# Side-chain substitutions in a minibinder against PncC

The target is nicotinamide-nucleotide amidohydrolase PncC from Alphaproteobacteria.

Target sequence: MSSNDANKLINICIKKKLRINLAESCTGGLICSKIVSVSNASKVFELGFITYSNASKIKLLGVPTNILSNHGAVSKETAYHMAKGLSKLKNIDFSIATTGIAGPSGATPDKPIGLVYFSFYLRDNQIIVDKKVFKGDRNLIREKAADYALSKSIKIIESNV

Starting binder sequence: EKMTEEEQVQEALEQLKENKKWAKKYGFKLDKDKLAFIDEDGYQLFPYLYSEKIRKRVKEALK

The two are predicted to dock like this:
């Protein structure tokens, strides 16, 4: 059950003493909402940004302006810099960032509807960038992306901490 | 759905290819022991390697 992944993520972070933060774009707070639904989330969850505009990615996460202008908000480069920005906040061990195209508009020839980039910071300056193309309408894509972010986070932590 | 070891190796190799293209464009240096590309600030771009067993298999495939 993908909805149980928030509980699993929080419990593994408590056990391993990891403090987490995150930044959402197309998921619009769905990941934050799933995390805070877990009663002990405050023990490990520091904050979540909804960096929906390019300006907010720049101001809050320090994503370089040239990265956004050259590659767009939905790109490997932007996702990488979102995670890097999250990692610079105080006492963070693990970060989750998402940026993508939920549709029905926003696709380009090389970036289809449903394209979502994920980035994950793990302490000691480690970053993983991943991407998926999800099928569905806007809200199904957003839900699938949020669920994937949680599931992948568990796998990364279990494999590397 | 759990991936097989071969599927995990292939996914990691694909991520390394994408990371290599990016690393070449921006001058990131490869650390072959970590399978990571290191940026100018010391951040390390990894493929997701699943386990030490998969890491070893990926390293062998690159020889």
């Amino acid at each position: 059950m993908s909805s149980n992944d928030a509980n699993k993520l929080i419990n593994i972070c408590i056990k391993k003493k990891l403090r987490i933060n995150l930044a959402e774009s197309c998921t619009g707070g769905l990941i934050c909402s799933k995390i805070v639904s877990v009663s002990n989330a405050s023990k490990v969850f520091e904050l979540g940004f909804i960096t929906y505009s390019n300006a907010s990615k720049i101001k809050l996460l320090g994503v370089p302006t040239n990265i956004l202008s050259n590659h767009g908000a939905v790109s490997k480069e932007t996702a990488y810099h979102m995670a890097k920005g999250l990692s610079k906040l105080k006492n963070i061990d693990f970060s989750i960032a998402t940026t993508g195209i939920a549709g029905p508009s926003g696709a380009t020839p090389d970036k289809p509807i449903g394209l979502v980039y994920f980035s994950f910071y793990l302490r000691d300056n480690q970053i993983i960038v991943d991407k998926k193309v999800f099928k569905g309408d806007r809200n199904l894509i957003r839900e699938k992306a949020a669920d994937y972010a949680l599931s992948k986070s568990i796998k990364i932590i279990e494999s590397n901490v | 759905e759990k991936m097989t070891e071969e599927e995990q190796v292939q996914e990691a190799l694909e991520q390394l290819k994408e990371n290599k293209k990016w690393a070449k464009k921006y001058g990131f240096k490869l650390d072959k022991d970590k399978l990571a590309f290191i940026d100018e600030d010391g951040y390390q771009l990894f493929p997701y390697l699943y386990s030490e067993k998969i890491r070893k298999r990926v390293k062998e495939a690159l020889k």

All complexes described here are computer models, and the binding outcomes drawn from them are predictions, not measurements.

1. W22D is predicted to be strongly deleterious relative to the starting design, the first incumbent. Trp22, in the binder's first helix, lies against target Lys76, Glu77 and Tyr80. The mutant has no reliable bound model, but aspartate presumably gives up that nonpolar packing while placing a negative charge near Glu77.

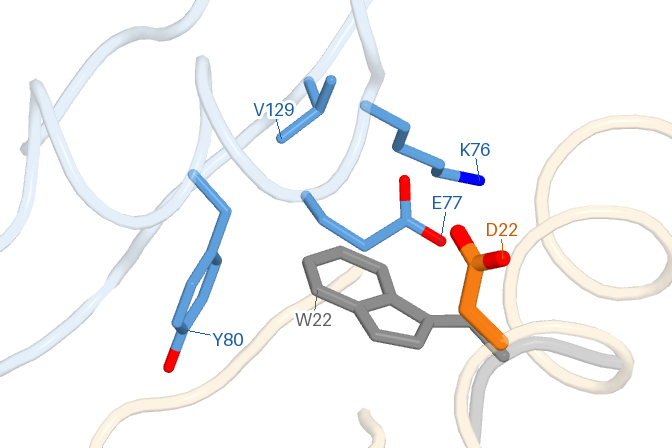
W22D beside target Lys76, Glu77, Tyr80 and Val129, with the old side chain gray, the new one orange and the target's residues blue. Dashes in these pictures mark polar contacts in a single prediction; the description keeps to bonds found in a majority of the models.

2. Y43T is predicted to bind worse. From the binder's second strand, Tyr43 nestles among target Lys84, Tyr121, Asn125 and Ile127 and hydrogen-bonds to Ser87. The mutant's placement is uncertain, though threonine seems too short to span this site.

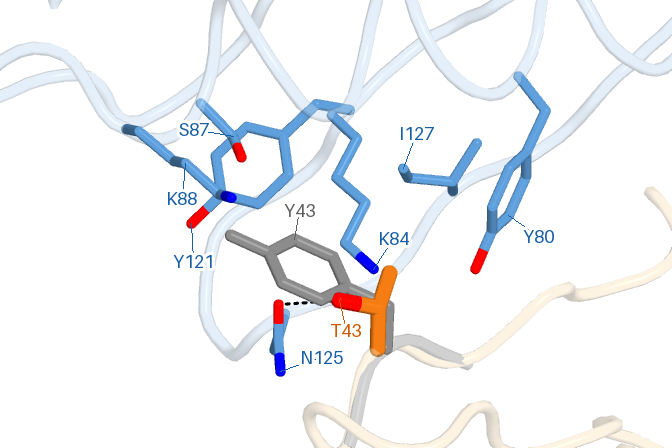
Y43T among target Lys84, Ser87, Tyr121, Asn125 and Ile127.

3. W22N is expected to hurt binding. No dependable complex emerges to show what replaces the indole against target Lys76, Glu77 and Tyr80. Since asparagine is uncharged, the loss of nonpolar surface appears costly in itself.

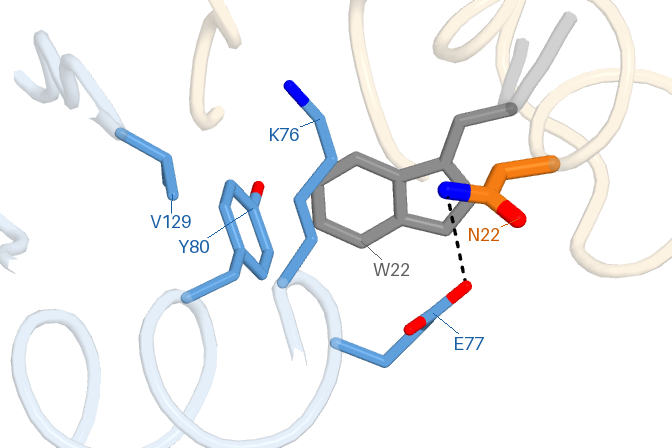
W22N with target Lys76, Glu77, Tyr80 and Val129.

4. N19E is predicted to be deleterious. Binder Asn19, in the first helix, hydrogen-bonds to target Lys76. Glutamate could in principle pair with that lysine, and without a trustworthy model of the mutant the contacts leave the penalty unexplained.

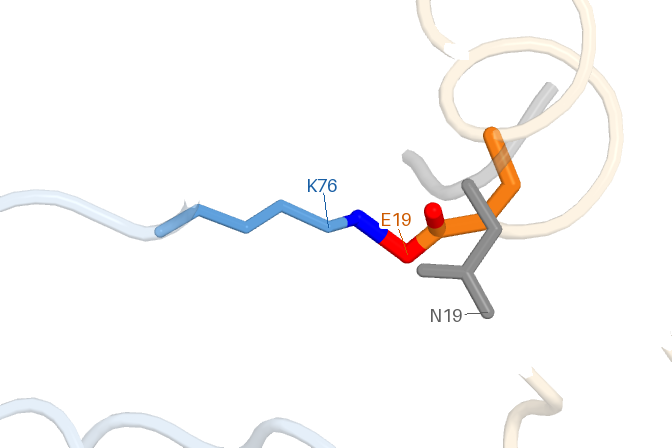
N19E next to target Lys76.

5. Y48K is predicted to bind worse than the incumbent. Tyr48, in a binder loop, rests on target Ile128, Lys152, Lys155 and Ile156, with hydrogen bonds to Ser159 and the Lys155 backbone. The mutant cannot be positioned with confidence, but its added positive charge is plausibly repelled by the two target lysines.

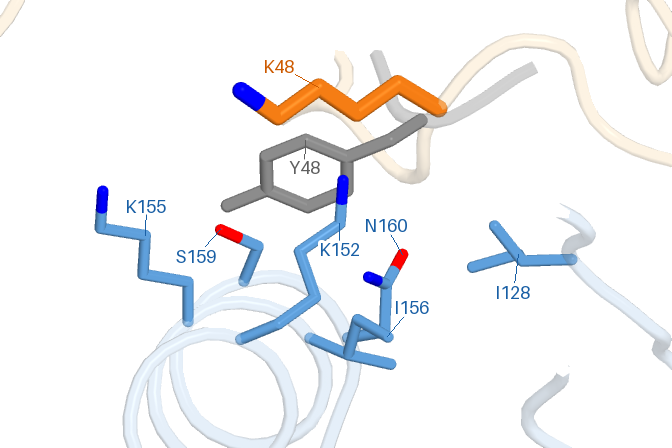
Y48K near target Ile128, Lys152, Lys155, Ile156 and Ser159.

6. Y26N is predicted to be neutral, and the incumbent stays. In the binder's first helix, Tyr26 hydrogen-bonds to target His71 and leans on Glu77, whereas asparagine only grazes Glu77. New hydrogen bonds, from binder Trp22 to target Glu77 and from the binder's Leu49 backbone to target Asn160, may compensate.

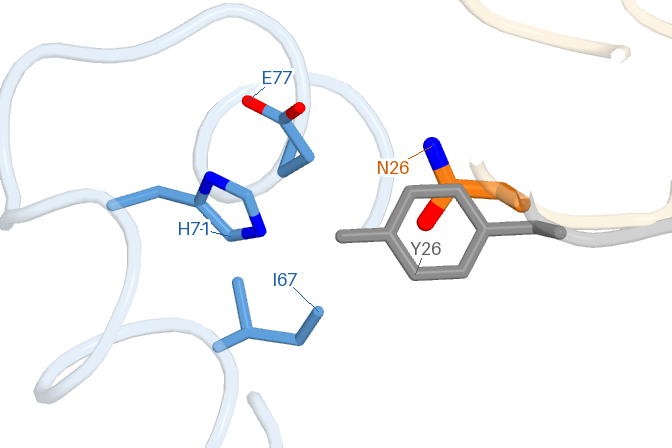
Y26N with target Ile67, His71 and Glu77.

7. Y43I is expected to hurt. Isoleucine is hydrophobic and suits a strand, yet it cannot reproduce the hydrogen bond from binder Tyr43 to target Ser87. The bound geometry is unresolved, but together with the threonine mutant this suggests that the site rewards tyrosine's reach, ring and hydroxyl in some combination.

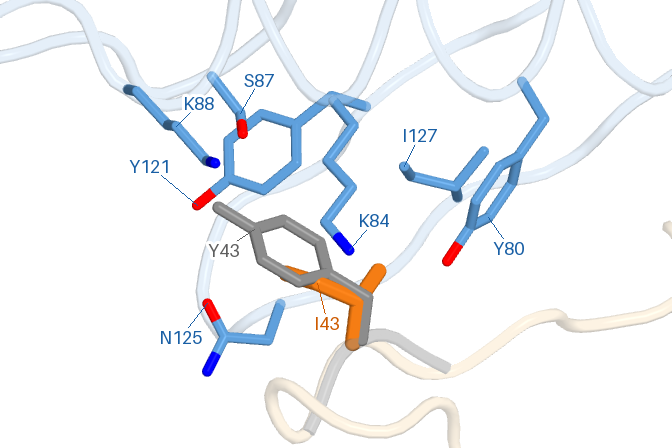
Y43I among target Lys84, Ser87, Tyr121, Asn125 and Ile127.

8. Y50I is predicted to bind about as well as the incumbent and is not retained. Binder Tyr50, in a loop, hydrogen-bonds to target Ser159 through its backbone. Isoleucine merely brushes target Asn160, and binder Tyr48 loses its packing against target Lys155. The side chain at position 50 seems to contribute little.

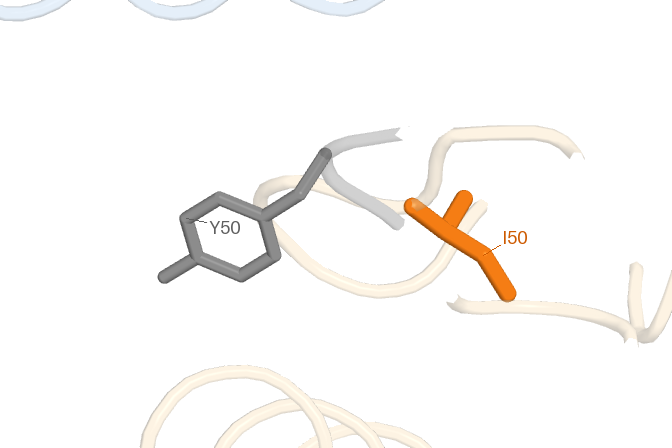
Y50I, with the old binder laid onto the new pose and no target residue close enough to draw.

9. D39W is predicted to bind far worse. Asp39, on the binder's first strand, hydrogen-bonds to target Tyr80 and forms a salt bridge with Lys84. The mutant yields no credible complex, but tryptophan lacks the charge for that pairing and may also crowd the site.

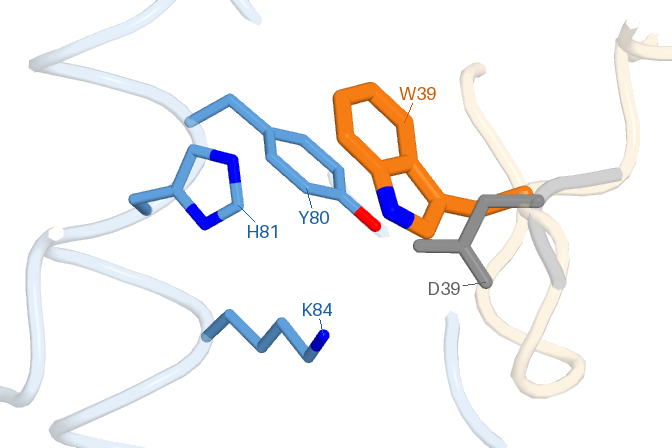
D39W beside target Tyr80, His81 and Lys84.

10. F46K is predicted to be strongly beneficial, and the mutant becomes the incumbent. Binder Phe46, in the loop after the second strand, lies against target Gln126 and makes a main-chain hydrogen bond with Ile127. Lysine preserves both contacts and adds a hydrogen bond to Gln126, so a flexible chain with a polar tip probably suits this amide better than a phenyl ring does. Nearby, binder Gln44 gains packing against target Asn125 and Gln126, while binder Tyr48 loses its packing against target Ile128 and its bond to the Lys155 backbone.

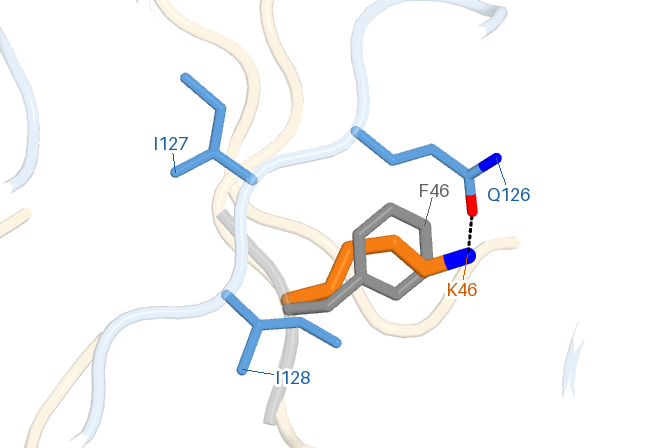
F46K alongside target Gln126, Ile127 and Ile128.

11. W22K is expected to hurt severely. In the incumbent, binder Trp22 covers target Lys76, Glu77 and Tyr80 and also hydrogen-bonds to Glu77. With no reliable model of the mutant, the likely reading is that this patch disfavors a charge of either sign at position 22.

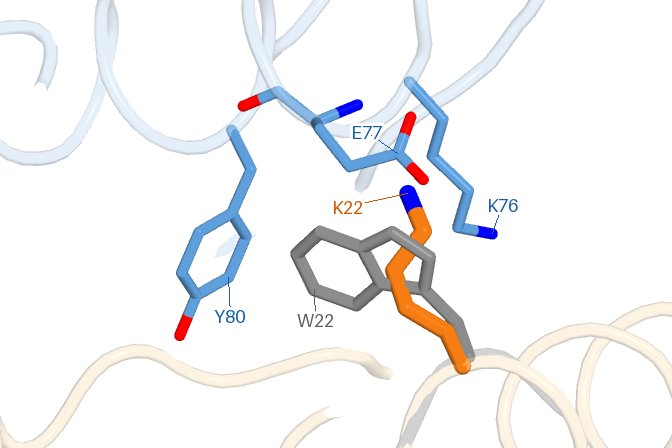
W22K laid onto the earlier design's pose, with target Lys76, Glu77 and Tyr80.

12. Q44Y is predicted to be deleterious. Gln44, on the binder's second strand, pairs backbone to backbone with target Asn125 and Ile127, and tyrosine maintains this. However, it forfeits the side-chain hydrogen bond to the target's Asp124 backbone and the packing against Gln126, and binder Phe28 comes off target Tyr80. These losses apparently outweigh new contacts from binder Gly42 to target Asn125 and from binder Lys46 to target Ile128 and Asn160.

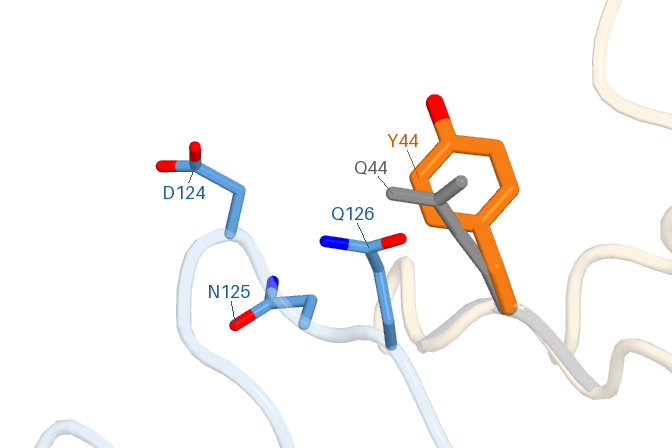
Q44Y with target Asp124, Asn125 and Gln126.

13. P47F is predicted to bind worse. At this binder loop position, proline and phenylalanine alike scarcely reach target Ile128. Binder Tyr26, Gln44 and Tyr48 lose packing against target Glu77, Asn125 and Lys155, respectively, suggesting that proline acts indirectly by shaping the backbone.

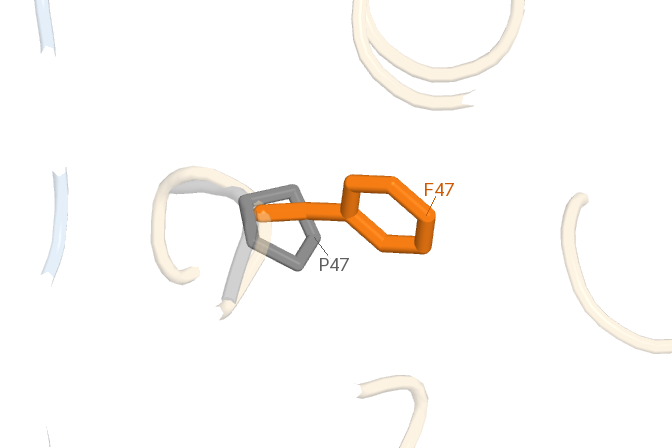
P47F, with no target residue near enough to be drawn.

14. Y48D is predicted to be neutral and is not carried forward. Binder Tyr48 contacts target Lys152, Lys155, Ile156 and Ser159, while aspartate keeps only Lys152, adding a salt bridge to it. Charge pairing may thus substitute for aromatic packing. Elsewhere, binder Tyr26 and Leu45 gain contacts with target Glu77 and Lys76, respectively, but binder Glu11 approaches the like charge of target Asp130.

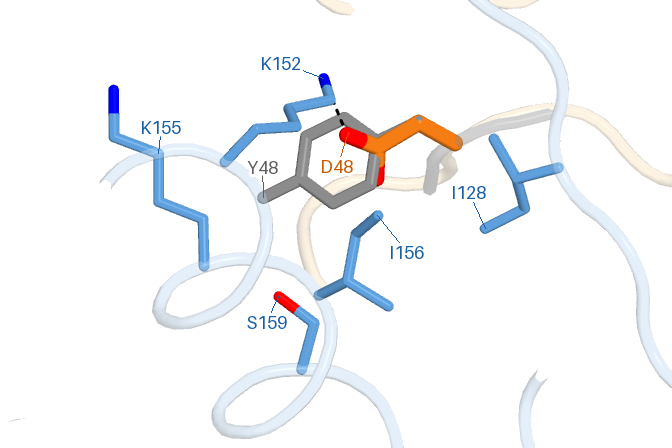
Y48D near target Ile128, Lys152, Lys155, Ile156 and Ser159.

15. F28W is expected to help, and it joins F46K in the incumbent. Both rings at this binder loop position sit against target Tyr80, and the larger indole may cover it more fully. Binder Trp22 also gains contact with target Val129, although binder Asn19 loses its bond to target Lys76 and binder Tyr26 its packing against target Glu77.

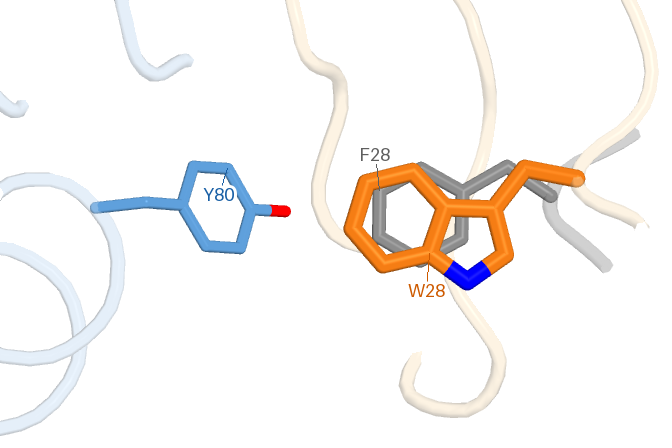
F28W beside target Tyr80.

16. Y48K, now on the F28W/F46K incumbent, is predicted to be deleterious. The binder tyrosine's contacts with target Lys152, Lys155, Ile156 and Ser159 disappear, leaving a lysine that only skims Ile128. Binder Leu49 settles against target Ile128 and Asn160, evidently without making up the loss. The contrast with aspartate supports charge repulsion as the cause.

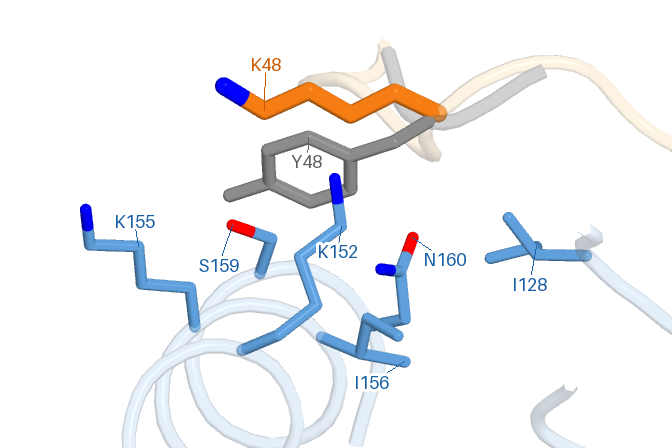
Y48K with target Ile128, Lys152, Lys155, Ile156, Ser159 and Asn160.

17. W22M is predicted to bind far better and is added to the incumbent. Methionine retains the packing against target Lys76, Glu77 and Tyr80, though not Val129. Binder Asn19 regains its hydrogen bond to target Lys76, and binder Lys25 now lies against target His71 and forms a salt bridge with Glu77. A slimmer, flexible hydrophobic side chain may cover the patch while letting its neighbors on the helix engage.

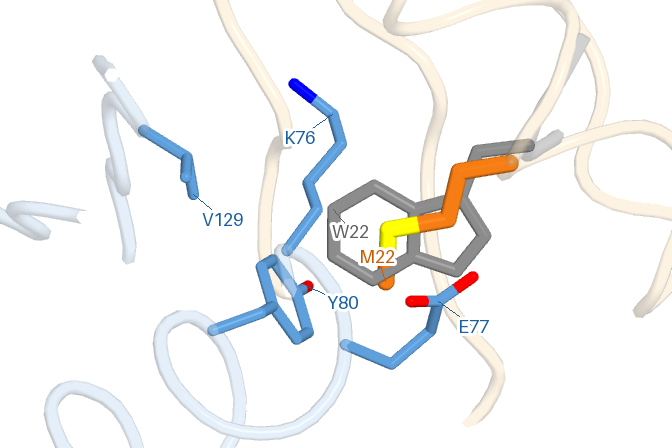
W22M with target Lys76, Glu77, Tyr80 and Val129.

18. Y43N is expected to hurt. Asparagine at this binder strand position keeps only the contact with target Ile127, losing Lys84, Tyr121, Asn125 and the hydrogen bond to Ser87. A new bond from the binder's Tyr50 backbone to target Ser159 seems insufficient to offset the underfilled site.

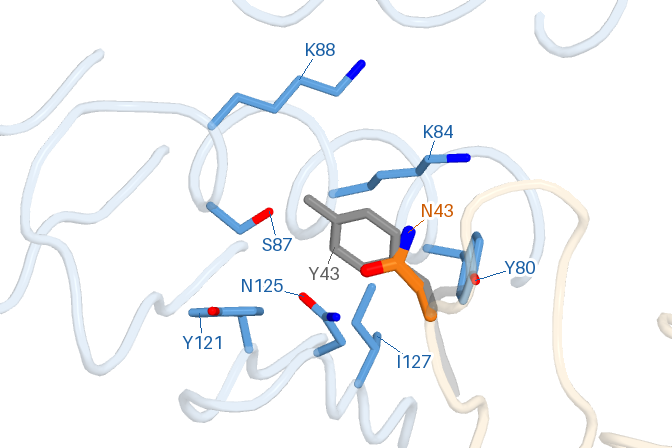
Y43N among target Lys84, Ser87, Tyr121, Asn125 and Ile127.

19. E18F is predicted to bind worse. Glu18, in the binder's first helix, makes only marginal contact with target Lys76, whereas phenylalanine presses against both Lys76 and Lys131. The added packing does not explain the result, though losing an acid near two lysines might.

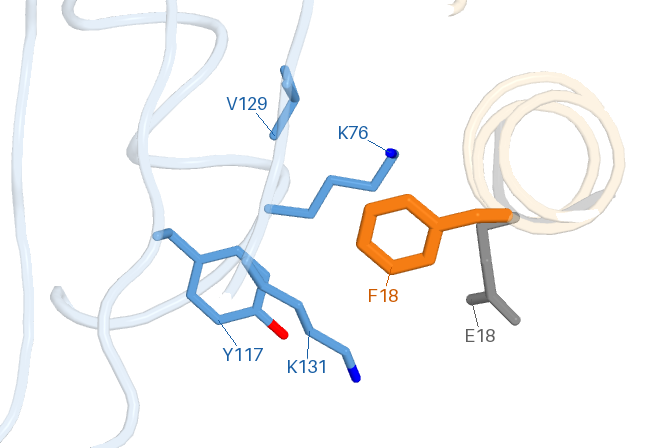
E18F near target Lys76, Tyr117, Val129 and Lys131.

The best design overall is W22M/F28W/F46K. It is predicted to bind far better than the starting design, and its interface is modeled with confidence.

Final binder sequence: EKMTEEEQVQEALEQLKENKKMAKKYGWKLDKDKLAFIDEDGYQLKPYLYSEKIRKRVKEALK

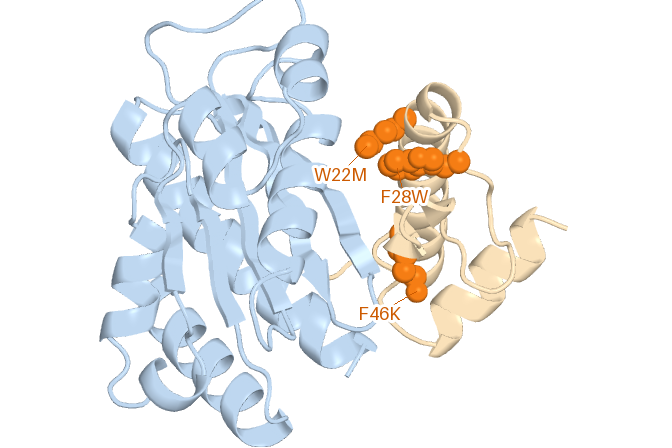
The whole final complex, with the target pale blue, the binder pale orange and the side chains of W22M/F28W/F46K as orange spheres.

The predictions favor a binder that covers the target's helical surface around Tyr80 and pairs with its backbone at Asn125 and Ile127. On the helical side, they favor a hydrophobic residue at binder position 22, methionine above tryptophan, and tryptophan over phenylalanine at 28. Polar partners surround these, with binder Asn19 meeting target Lys76 and binder Asp39 meeting target Tyr80 and Lys84. Along the binder's second strand and the following loop, the preferred residues are tyrosine at 43, glutamine at 44, lysine at 46 and proline at 47. Binder position 48 accepts tyrosine or aspartate, and positions 26 and 50 each tolerate the one replacement tried.

The binder changes expected to hurt are charged or small polar residues at 22, shorter side chains at 43, glutamate at 19, aromatic replacements at 18, 39, 44 or 47, and a positive charge at 48, facing target Lys152 and Lys155.